# Designing a minibinder for a beta-adaptin appendage

The target is a beta-adaptin appendage C-terminal subdomain domain-containing protein from Triticum.

Target sequence: MILGNGVPDAPAPPPPLDSRPVLDPRDFQNKWSQLALSVSQECSLTPQGAASLMNPQSLIRHMQSNYIQCVASGSQPPNCKFFFYGQKPGAADFYLVECTVNTASPKAKLKIKADDGATAEAFCTLFQSVLSEFGLS

Starting binder: SALEKFRKEIKEAAKKTKDLNEAEKVLYSYLIALRGREDFDKYANIIFEVMDIAEEKFEEEERR

The predicted pose of the binder on its target:
């Protein structure tokens, strides 16, 4: 534990309910190094769309239905940040996405790490489709 | 407090990185390590705050 209280780590957790593996930090750092391509994108949002995304659960549920798991989200107005990871169906490759929604601008910013451009482009298309349900401007 | 000790640790870890890519790798590995904790949301917020600081730092260095 990073808090260092001297207690042994908990026993191994049971298998996760979904099909995605539980990442451990060492595996994460290795996979981060493998994802050499970094792509950025911005999407303008309606004020209502941005406000809806300050409650992170709506975006998280939409991404989950597309096999993209939210690792963490944090809401600190005017921002809400999300960190997603996803794996293409039927493939070993995966990608990592940082998303920041800002209600003052209003907009969503994406940063995508992937191992190829087709994977990054597919995610950009998916993400724009999801955001359109909240209100693009 | 434990959150303030963590905040100091995360700030120190970020200071040791050479670029934004390293900072992201280090800081997000803490997110992975802390998943499942009862108080995870509080730790995640600290990590995101320090990430914002790192982004500003490295963007300023690029403008030099």
């Amino acid at each position: 534990m990073i808090l260092g209280n001297g207690v042994p780590d908990a026993p191994a957790p049971p298998p996760p309910l979904d099909s995605r593996p539980v990442l451990d930090p060492r595996d994460f750092q290795n996979k981060w190094s493998q994802l050499a391509l970094s792509v950025s994108q911005e999407c303008s949002l309606t004020p209502q769309g941005a406000a809806s995304l300050m409650n992170p659960q709506s975006l998280i549920r939409h991404m989950q239905s597309n096999y993209i798991q939210c690792v963490a989200s944090g809401s600190q107005p005017p921002n809400c940040k999300f960190f997603f990871y996803g794996q293409k169906p039927g493939a070993a490759d995966f990608y990592l996405v940082e998303c920041t929604v800002n209600t003052a601008s209003p907009k969503a910013k994406l940063k995508i790490k992937a191992d190829d451009g087709a994977t990054a482009e597919a995610f950009c298309t998916l993400f724009q489709s999801v955001l359109s349900e909240f209100g693009l401007s | 407090s434990a959150l303030e000790k963590f905040r100091k640790e995360i700030k120190e870890a970020a200071k040791k990185t050479k670029d934004l890519n390293e900072a992201e790798k280090v800081l997000y590995s803490y997110l992975i390590a802390l998943r499942g904790r009862e108080d995870f949301d509080k730790y995640a917020n600290i990590i995101f705050e320090v990430m914002d600081i790192a982004e500003e730092k490295f963007e300023e260095e690029e403008r030099r």

Every structure and every effect on binding described here comes from computation rather than experiment.

## The binder's helices

Problem 1. With asparagine 21 to phenylalanine, lysine 25 to threonine and glutamate 55 to aspartate, is the binder predicted to bind less well than the starting reference?

Solution. Yes, less well. Binder Asn21 hydrogen-bonds to target Trp32 and Lys113, while binder Lys25 lies against target Gln29 and Trp32. Phenylalanine cannot make side-chain hydrogen bonds, which may contribute, but the variant cannot be placed reliably.

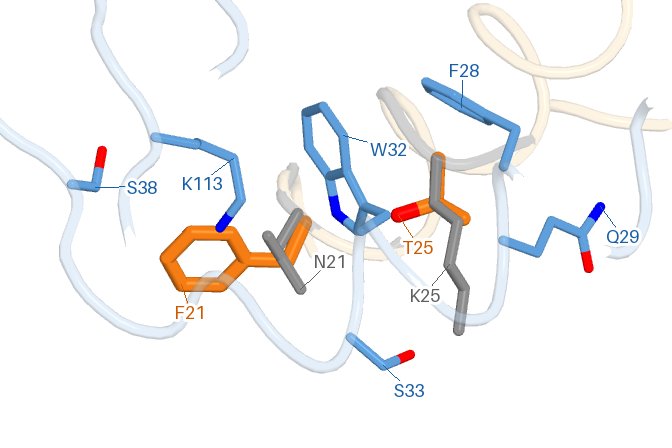
Asparagine 21 to phenylalanine and lysine 25 to threonine, overlaid near target Trp32 and Lys113, with old side chains gray, new ones orange and target residues blue. In every panel, a dashed line is a polar contact in that particular model; the text counts only contacts that most of the models share.

Problem 2. Tighter or looser predicted binding after alanine 2 to glutamate, alanine 33 to valine, phenylalanine 48 to isoleucine and glutamate 49 to aspartate?

Solution. Much looser. Binder Phe48 covers target Ala72, Ser73, Gly74 and Lys81, a strand surface that may suit a flat ring better than a branched chain. Valine might also crowd target Pro25.

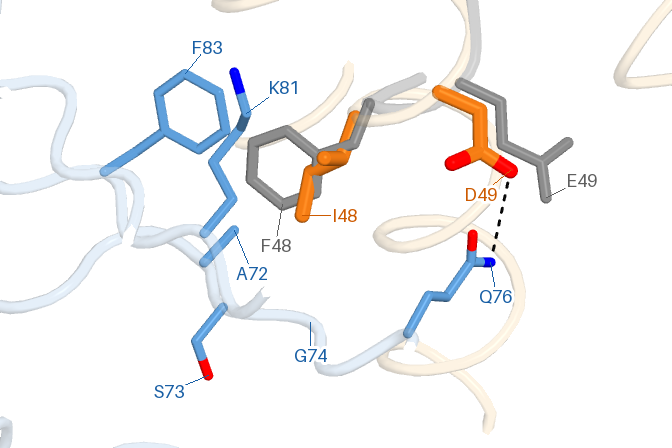
Phenylalanine 48 to isoleucine and glutamate 49 to aspartate, near target Gly74, Gln76 and Lys81.

Problem 3. Do glutamate 24 to aspartate, leucine 31 to alanine, isoleucine 32 to tyrosine and tyrosine 43 to lysine strengthen predicted binding?

Solution. No, it gets far weaker. Binder Leu31 touches target Ala72 and Phe83, and binder Ile32 nestles among target Leu23, Pro25, Phe28 and Val71. Shrinking one and enlarging the other plausibly spoils this hydrophobic fit.

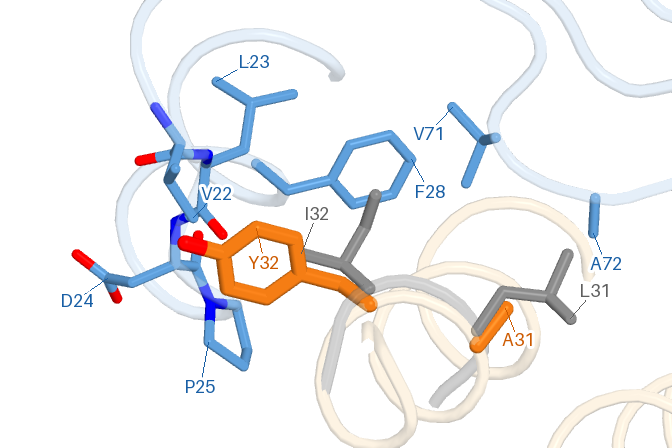
Isoleucine 32 to tyrosine and leucine 31 to alanine, overlaid near target Pro25, Phe28 and Ala72.

Problem 4. Is the variant with alanine 13 to leucine and lysine 16 to glutamate expected to bind less well than the reference?

Solution. No, it is predicted to bind better and becomes the reference. Neither helix 1 position steadily touches the target, before or after, and binder Ile32 loses contact with target Val71. The contacts do not explain the gain.

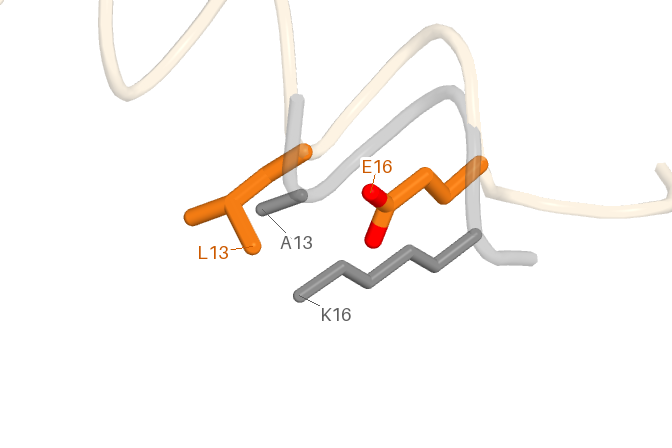
Alanine 13 to leucine and lysine 16 to glutamate, with no target residue nearby.

Problem 5. Is modelled binding tighter or looser after glutamate 24 to isoleucine, valine 26 to histidine, arginine 35 to valine and phenylalanine 40 to tyrosine?

Solution. Far looser. Isoleucine cannot keep the salt bridge from binder Glu24 to target Lys111. Disturbing binder Arg35 and Phe40, which rest against target Val71 and Ala72 respectively, may add to the cost.

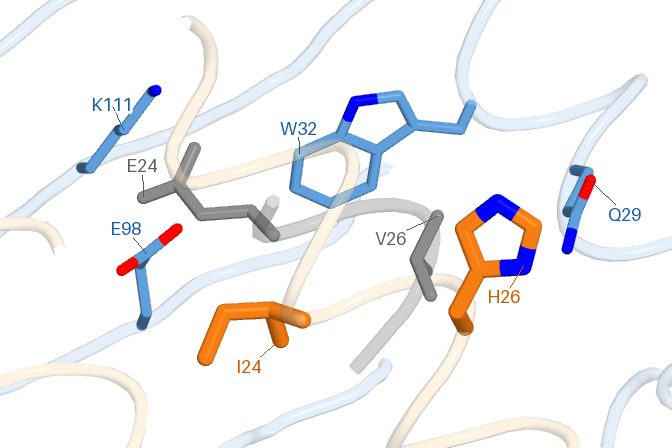
Glutamate 24 to isoleucine and valine 26 to histidine, overlaid near target Trp32 and Lys111.

## The binder's loop and its flanking helices

Problem 6. Do asparagine 21 to aspartate, arginine 35 to glutamine and glutamate 38 to proline strengthen predicted binding?

Solution. Yes, and this becomes the reference. Binder Asp21 keeps a hydrogen bond to target Trp32, and its charge adds a possibly helpful salt bridge to target Lys113. In the binder's loop, Gln35 still meets target Val71, while Pro38 makes no steady contact. Binder Asn45 gains hydrogen bonds to target Ser75 and Gln76.

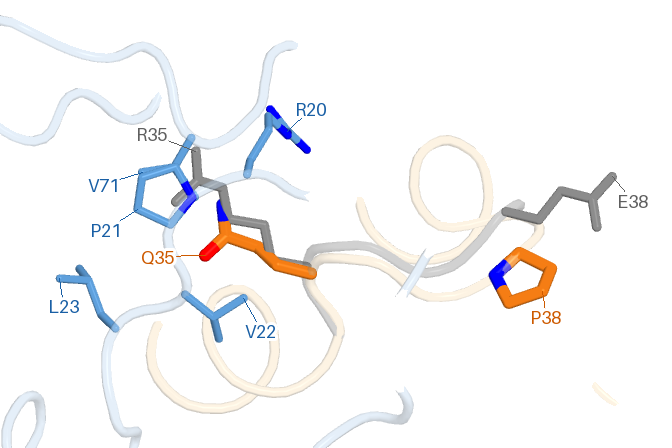
Arginine 35 to glutamine and glutamate 38 to proline, overlaid near target Val22 and Val71.

Problem 7. With aspartate 21 to glutamate, tyrosine 28 to phenylalanine, isoleucine 32 to valine and glutamate 49 to threonine, is predicted binding poorer than the reference's?

Solution. Yes, much poorer. Binder Tyr28 sits among target Phe28, Trp32 and Phe83 and hydrogen-bonds to target Glu98. Losing its hydroxyl may hurt, as may trimming binder Ile32 in its hydrophobic patch.

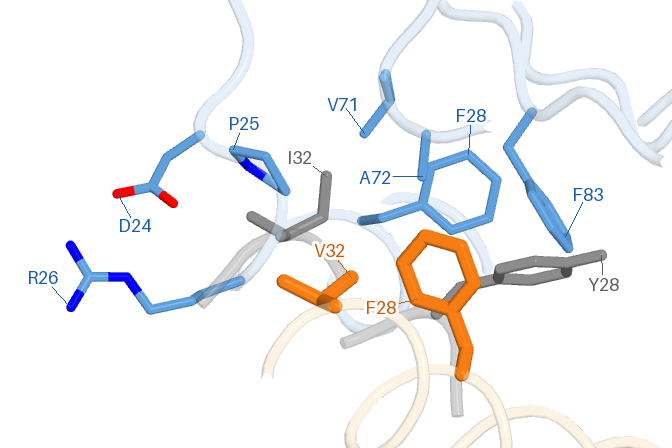
Tyrosine 28 to phenylalanine and isoleucine 32 to valine, near target Pro25, Phe28 and Phe83.

Problem 8. Tighter or looser computed binding after phenylalanine 48 to tyrosine and glutamate 55 to aspartate?

Solution. Much looser. Binder Phe48 lies against the target's strands, where an added hydroxyl may be hard to bury. Shortening binder Glu55 could also strain its salt bridge to target Lys81.

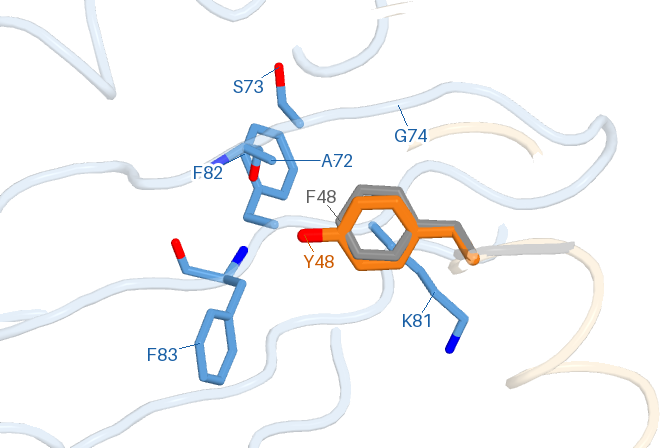
Phenylalanine 48 to tyrosine, overlaid near target Ser73, Lys81 and Phe83.

Problem 9. Do glutamate 24 to aspartate, glycine 36 to leucine, glutamate 49 to methionine and glutamate 55 to asparagine strengthen modelled binding?

Solution. No, it weakens greatly. Binder Glu24 and Glu55 pair with target Lys111 and Lys81 respectively. Aspartate has less reach and asparagine no charge, so both salt bridges may suffer.

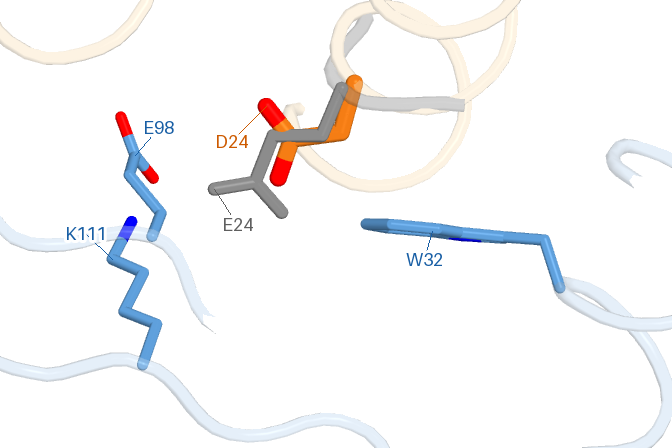
Glutamate 24 to aspartate, overlaid near target Trp32, Glu98 and Lys111.

## Around the target's aromatic patch

Problem 10. Is the variant with phenylalanine 6 to tyrosine, lysine 25 to phenylalanine, serine 29 to alanine and phenylalanine 40 to glutamine predicted to bind less well than the reference?

Solution. No, better, and it becomes the reference. Binder position 25 trades a hydrogen bond to target Ser33 for contact with target Phe28, still touching target Gln29 and Trp32. Binder Ala29 stays against target Phe28 without serine's hydrogen bond to target Gln29. Nonpolar side chains may suit this aromatic patch.

However, the pose also shifts, and binder Gln35 gains a hydrogen bond to the backbone of target Val22. Binder position 40 leaves target Ala72 and only grazes target Val71, while position 6 remains without steady contact.

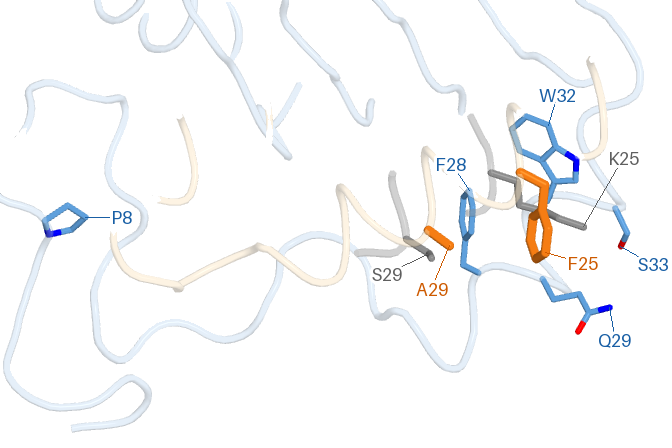
Lysine 25 to phenylalanine and serine 29 to alanine, near target Phe28, Gln29 and Trp32.

Problem 11. Tighter or looser predicted binding after glutamate 24 to methionine, leucine 31 to phenylalanine, glutamine 35 to serine and proline 38 to tyrosine?

Solution. Far looser. Methionine forfeits binder Glu24's salt bridges to target Lys111 and Lys113. Serine may be too short to replace Gln35's hydrogen bonds to the backbone of target Val22 and Leu23, and phenylalanine may crowd target Phe83.

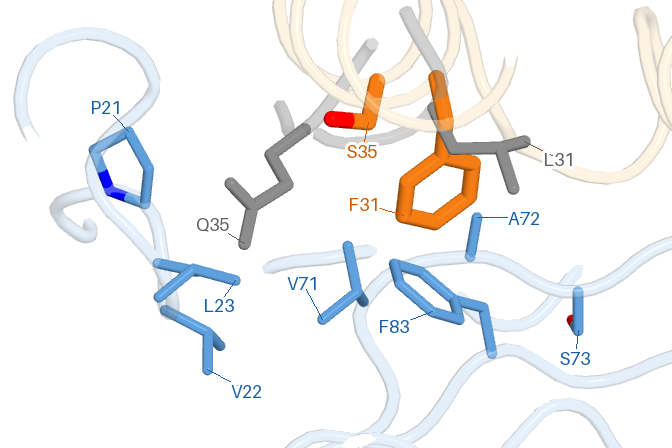
Glutamine 35 to serine and leucine 31 to phenylalanine, overlaid near target Val22, Leu23 and Phe83.

Problem 12. Do valine 26 to isoleucine, tyrosine 30 to valine and asparagine 45 to glutamine strengthen computed binding?

Solution. No, it gets much weaker. Of these binder residues, only Asn45 steadily meets the target, touching its Gly74 and hydrogen-bonding to its Ser75 backbone. A longer amide may fit poorly there, though an effect on the binder's fold is also possible.

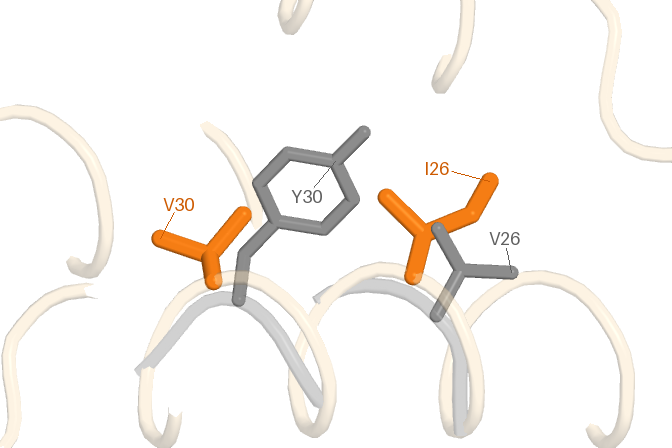
Tyrosine 30 to valine and valine 26 to isoleucine, overlaid with no target residue nearby.

Problem 13. With aspartate 21 to proline, isoleucine 32 to serine, glutamine 35 to leucine and phenylalanine 48 to isoleucine, is the binder expected to bind less well than the reference?

Solution. Yes, far less well. The substitutions probably erode hydrophobic packing at binder Ile32 and Phe48 together, and leucine lacks the amide with which binder Gln35 can grip the target's backbone.

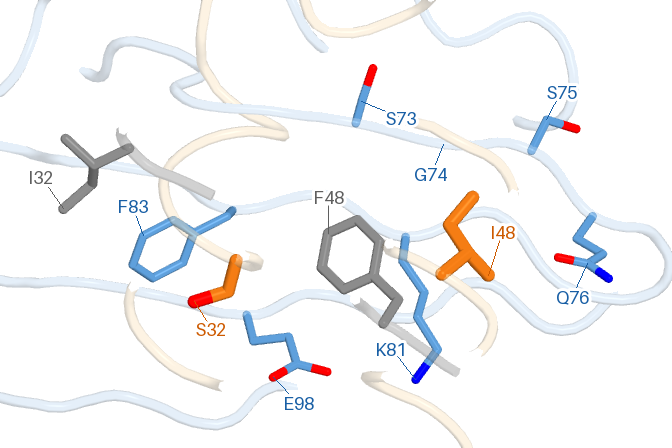
Isoleucine 32 to serine and phenylalanine 48 to isoleucine, overlaid with target Ser73, Lys81 and Phe83.

## Along the target's strands

Problem 14. Is modelled binding tighter or looser after alanine 2 to proline, valine 26 to isoleucine, aspartate 41 to glutamate and methionine 51 to leucine?

Solution. Tighter, making this the reference. Binder Asp41 only brushes the target, whereas Glu41 rests on target Gly74 and hydrogen-bonds to the backbone of target Ser75, so extra reach may help. The pose shifts too, and binder Glu55 gains a salt bridge to target Lys109. The other substituted positions make little or no contact.

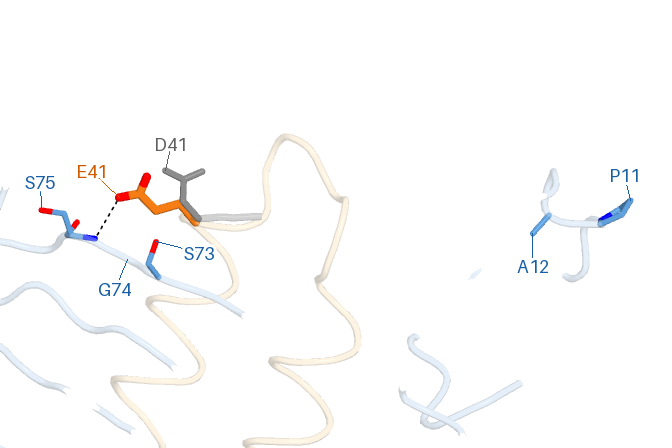
Aspartate 41 to glutamate, near target Ser73, Gly74 and Ser75.

Problem 15. Do glutamate 24 to arginine, arginine 37 to lysine and glutamate 55 to leucine strengthen predicted binding?

Solution. No, it weakens sharply. Between them, binder Glu24 and Glu55 pair with target Lys109, Lys111 and Lys113. Reversing one charge and removing the other likely costs more than relieving repulsion from target Glu98 saves.

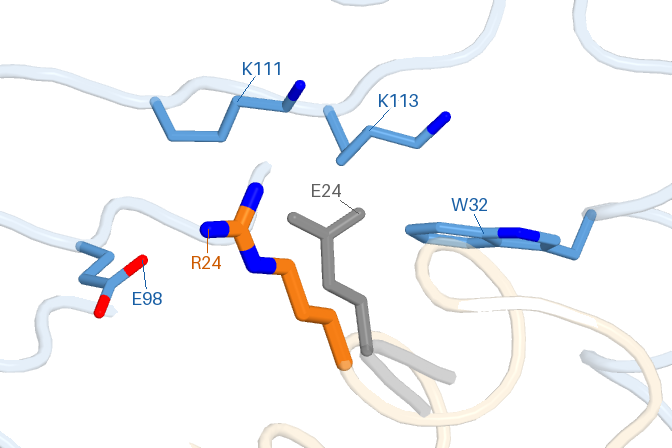
Glutamate 24 to arginine, near target Glu98, Lys111 and Lys113.

Problem 16. With aspartate 21 to tyrosine, phenylalanine 25 to methionine, leucine 31 to valine and isoleucine 32 to leucine, is computed binding poorer than the reference's?

Solution. Yes, much poorer. The binder docks differently: its position 32 leaves target Leu23, Pro25, Phe28 and Phe83 for target Cys70 and Ala72, and its Val31 merely skims the surface. Shape seems to matter as well as hydrophobicity.

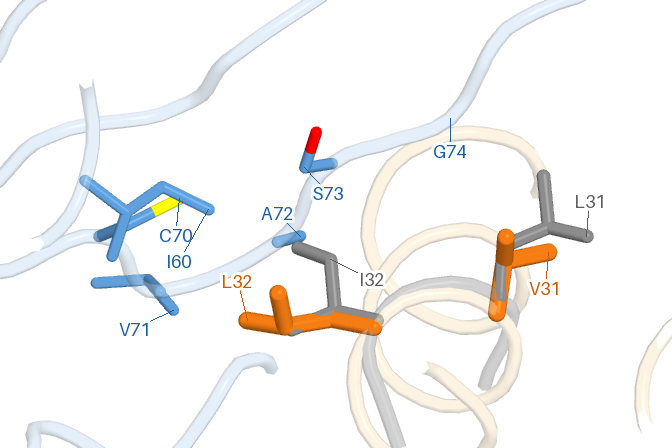
Isoleucine 32 to leucine and leucine 31 to valine, overlaid near target Cys70, Ala72 and Ser73.

Problem 17. Tighter or looser predicted binding after aspartate 21 to asparagine, glutamate 24 to lysine, tyrosine 28 to histidine and asparagine 45 to glutamine?

Solution. Far looser. Binder Lys24 would face target Lys111 and Lys113 with a like charge, and histidine probably cannot match binder Tyr28's aromatic packing and reach to target Glu98.

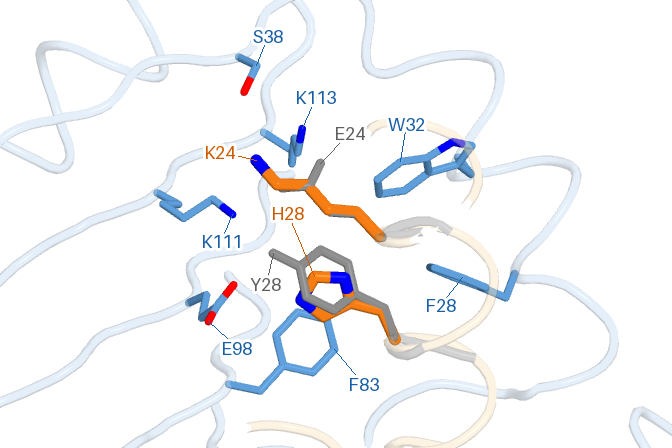
Tyrosine 28 to histidine and glutamate 24 to lysine, overlaid near target Trp32, Glu98 and Lys111.

## The whole interface

The best design comes from trial 14 and also carries the substitutions of trials 4, 6 and 10. It is predicted to bind far better than the start.

Final binder: SPLEKYRKEIKELAKETKDLDEAEFILYAYLIALQGRPDQEKYANIIFEVLDIAEEKFEEEERR

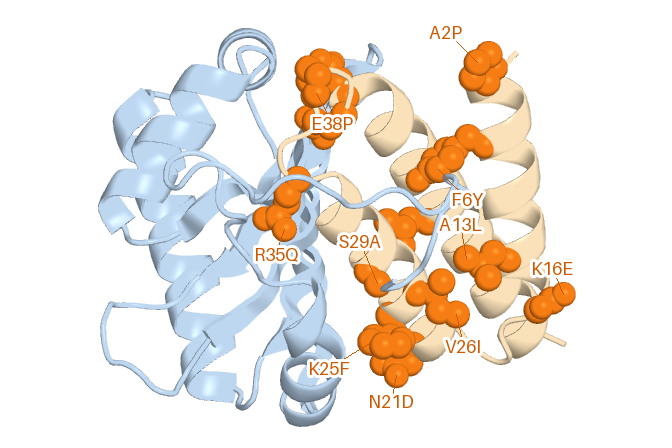
The final complex, with the target pale blue, the binder pale orange and substituted side chains as orange spheres.

Because substitutions come in groups, each position's preference is an inference. On binder helix 2, the predictions favor Phe25, Tyr28, a small Ala29 and aliphatic Leu31 and Ile32 over the patch around target Phe28, Trp32 and Phe83. On binder helix 3, they favor Phe48's plain ring against the strands.

Around this core, they favor binder glutamates at 24 and 55 facing the target's lysines, with Gln35, Glu41 and Asn45 hydrogen-bonding to its backbone. They disfavor shortening or neutralizing the acids at 24 and 55, placing a positive charge at 24, lengthening Asn45, and reshaping positions 28, 31, 32 or 48.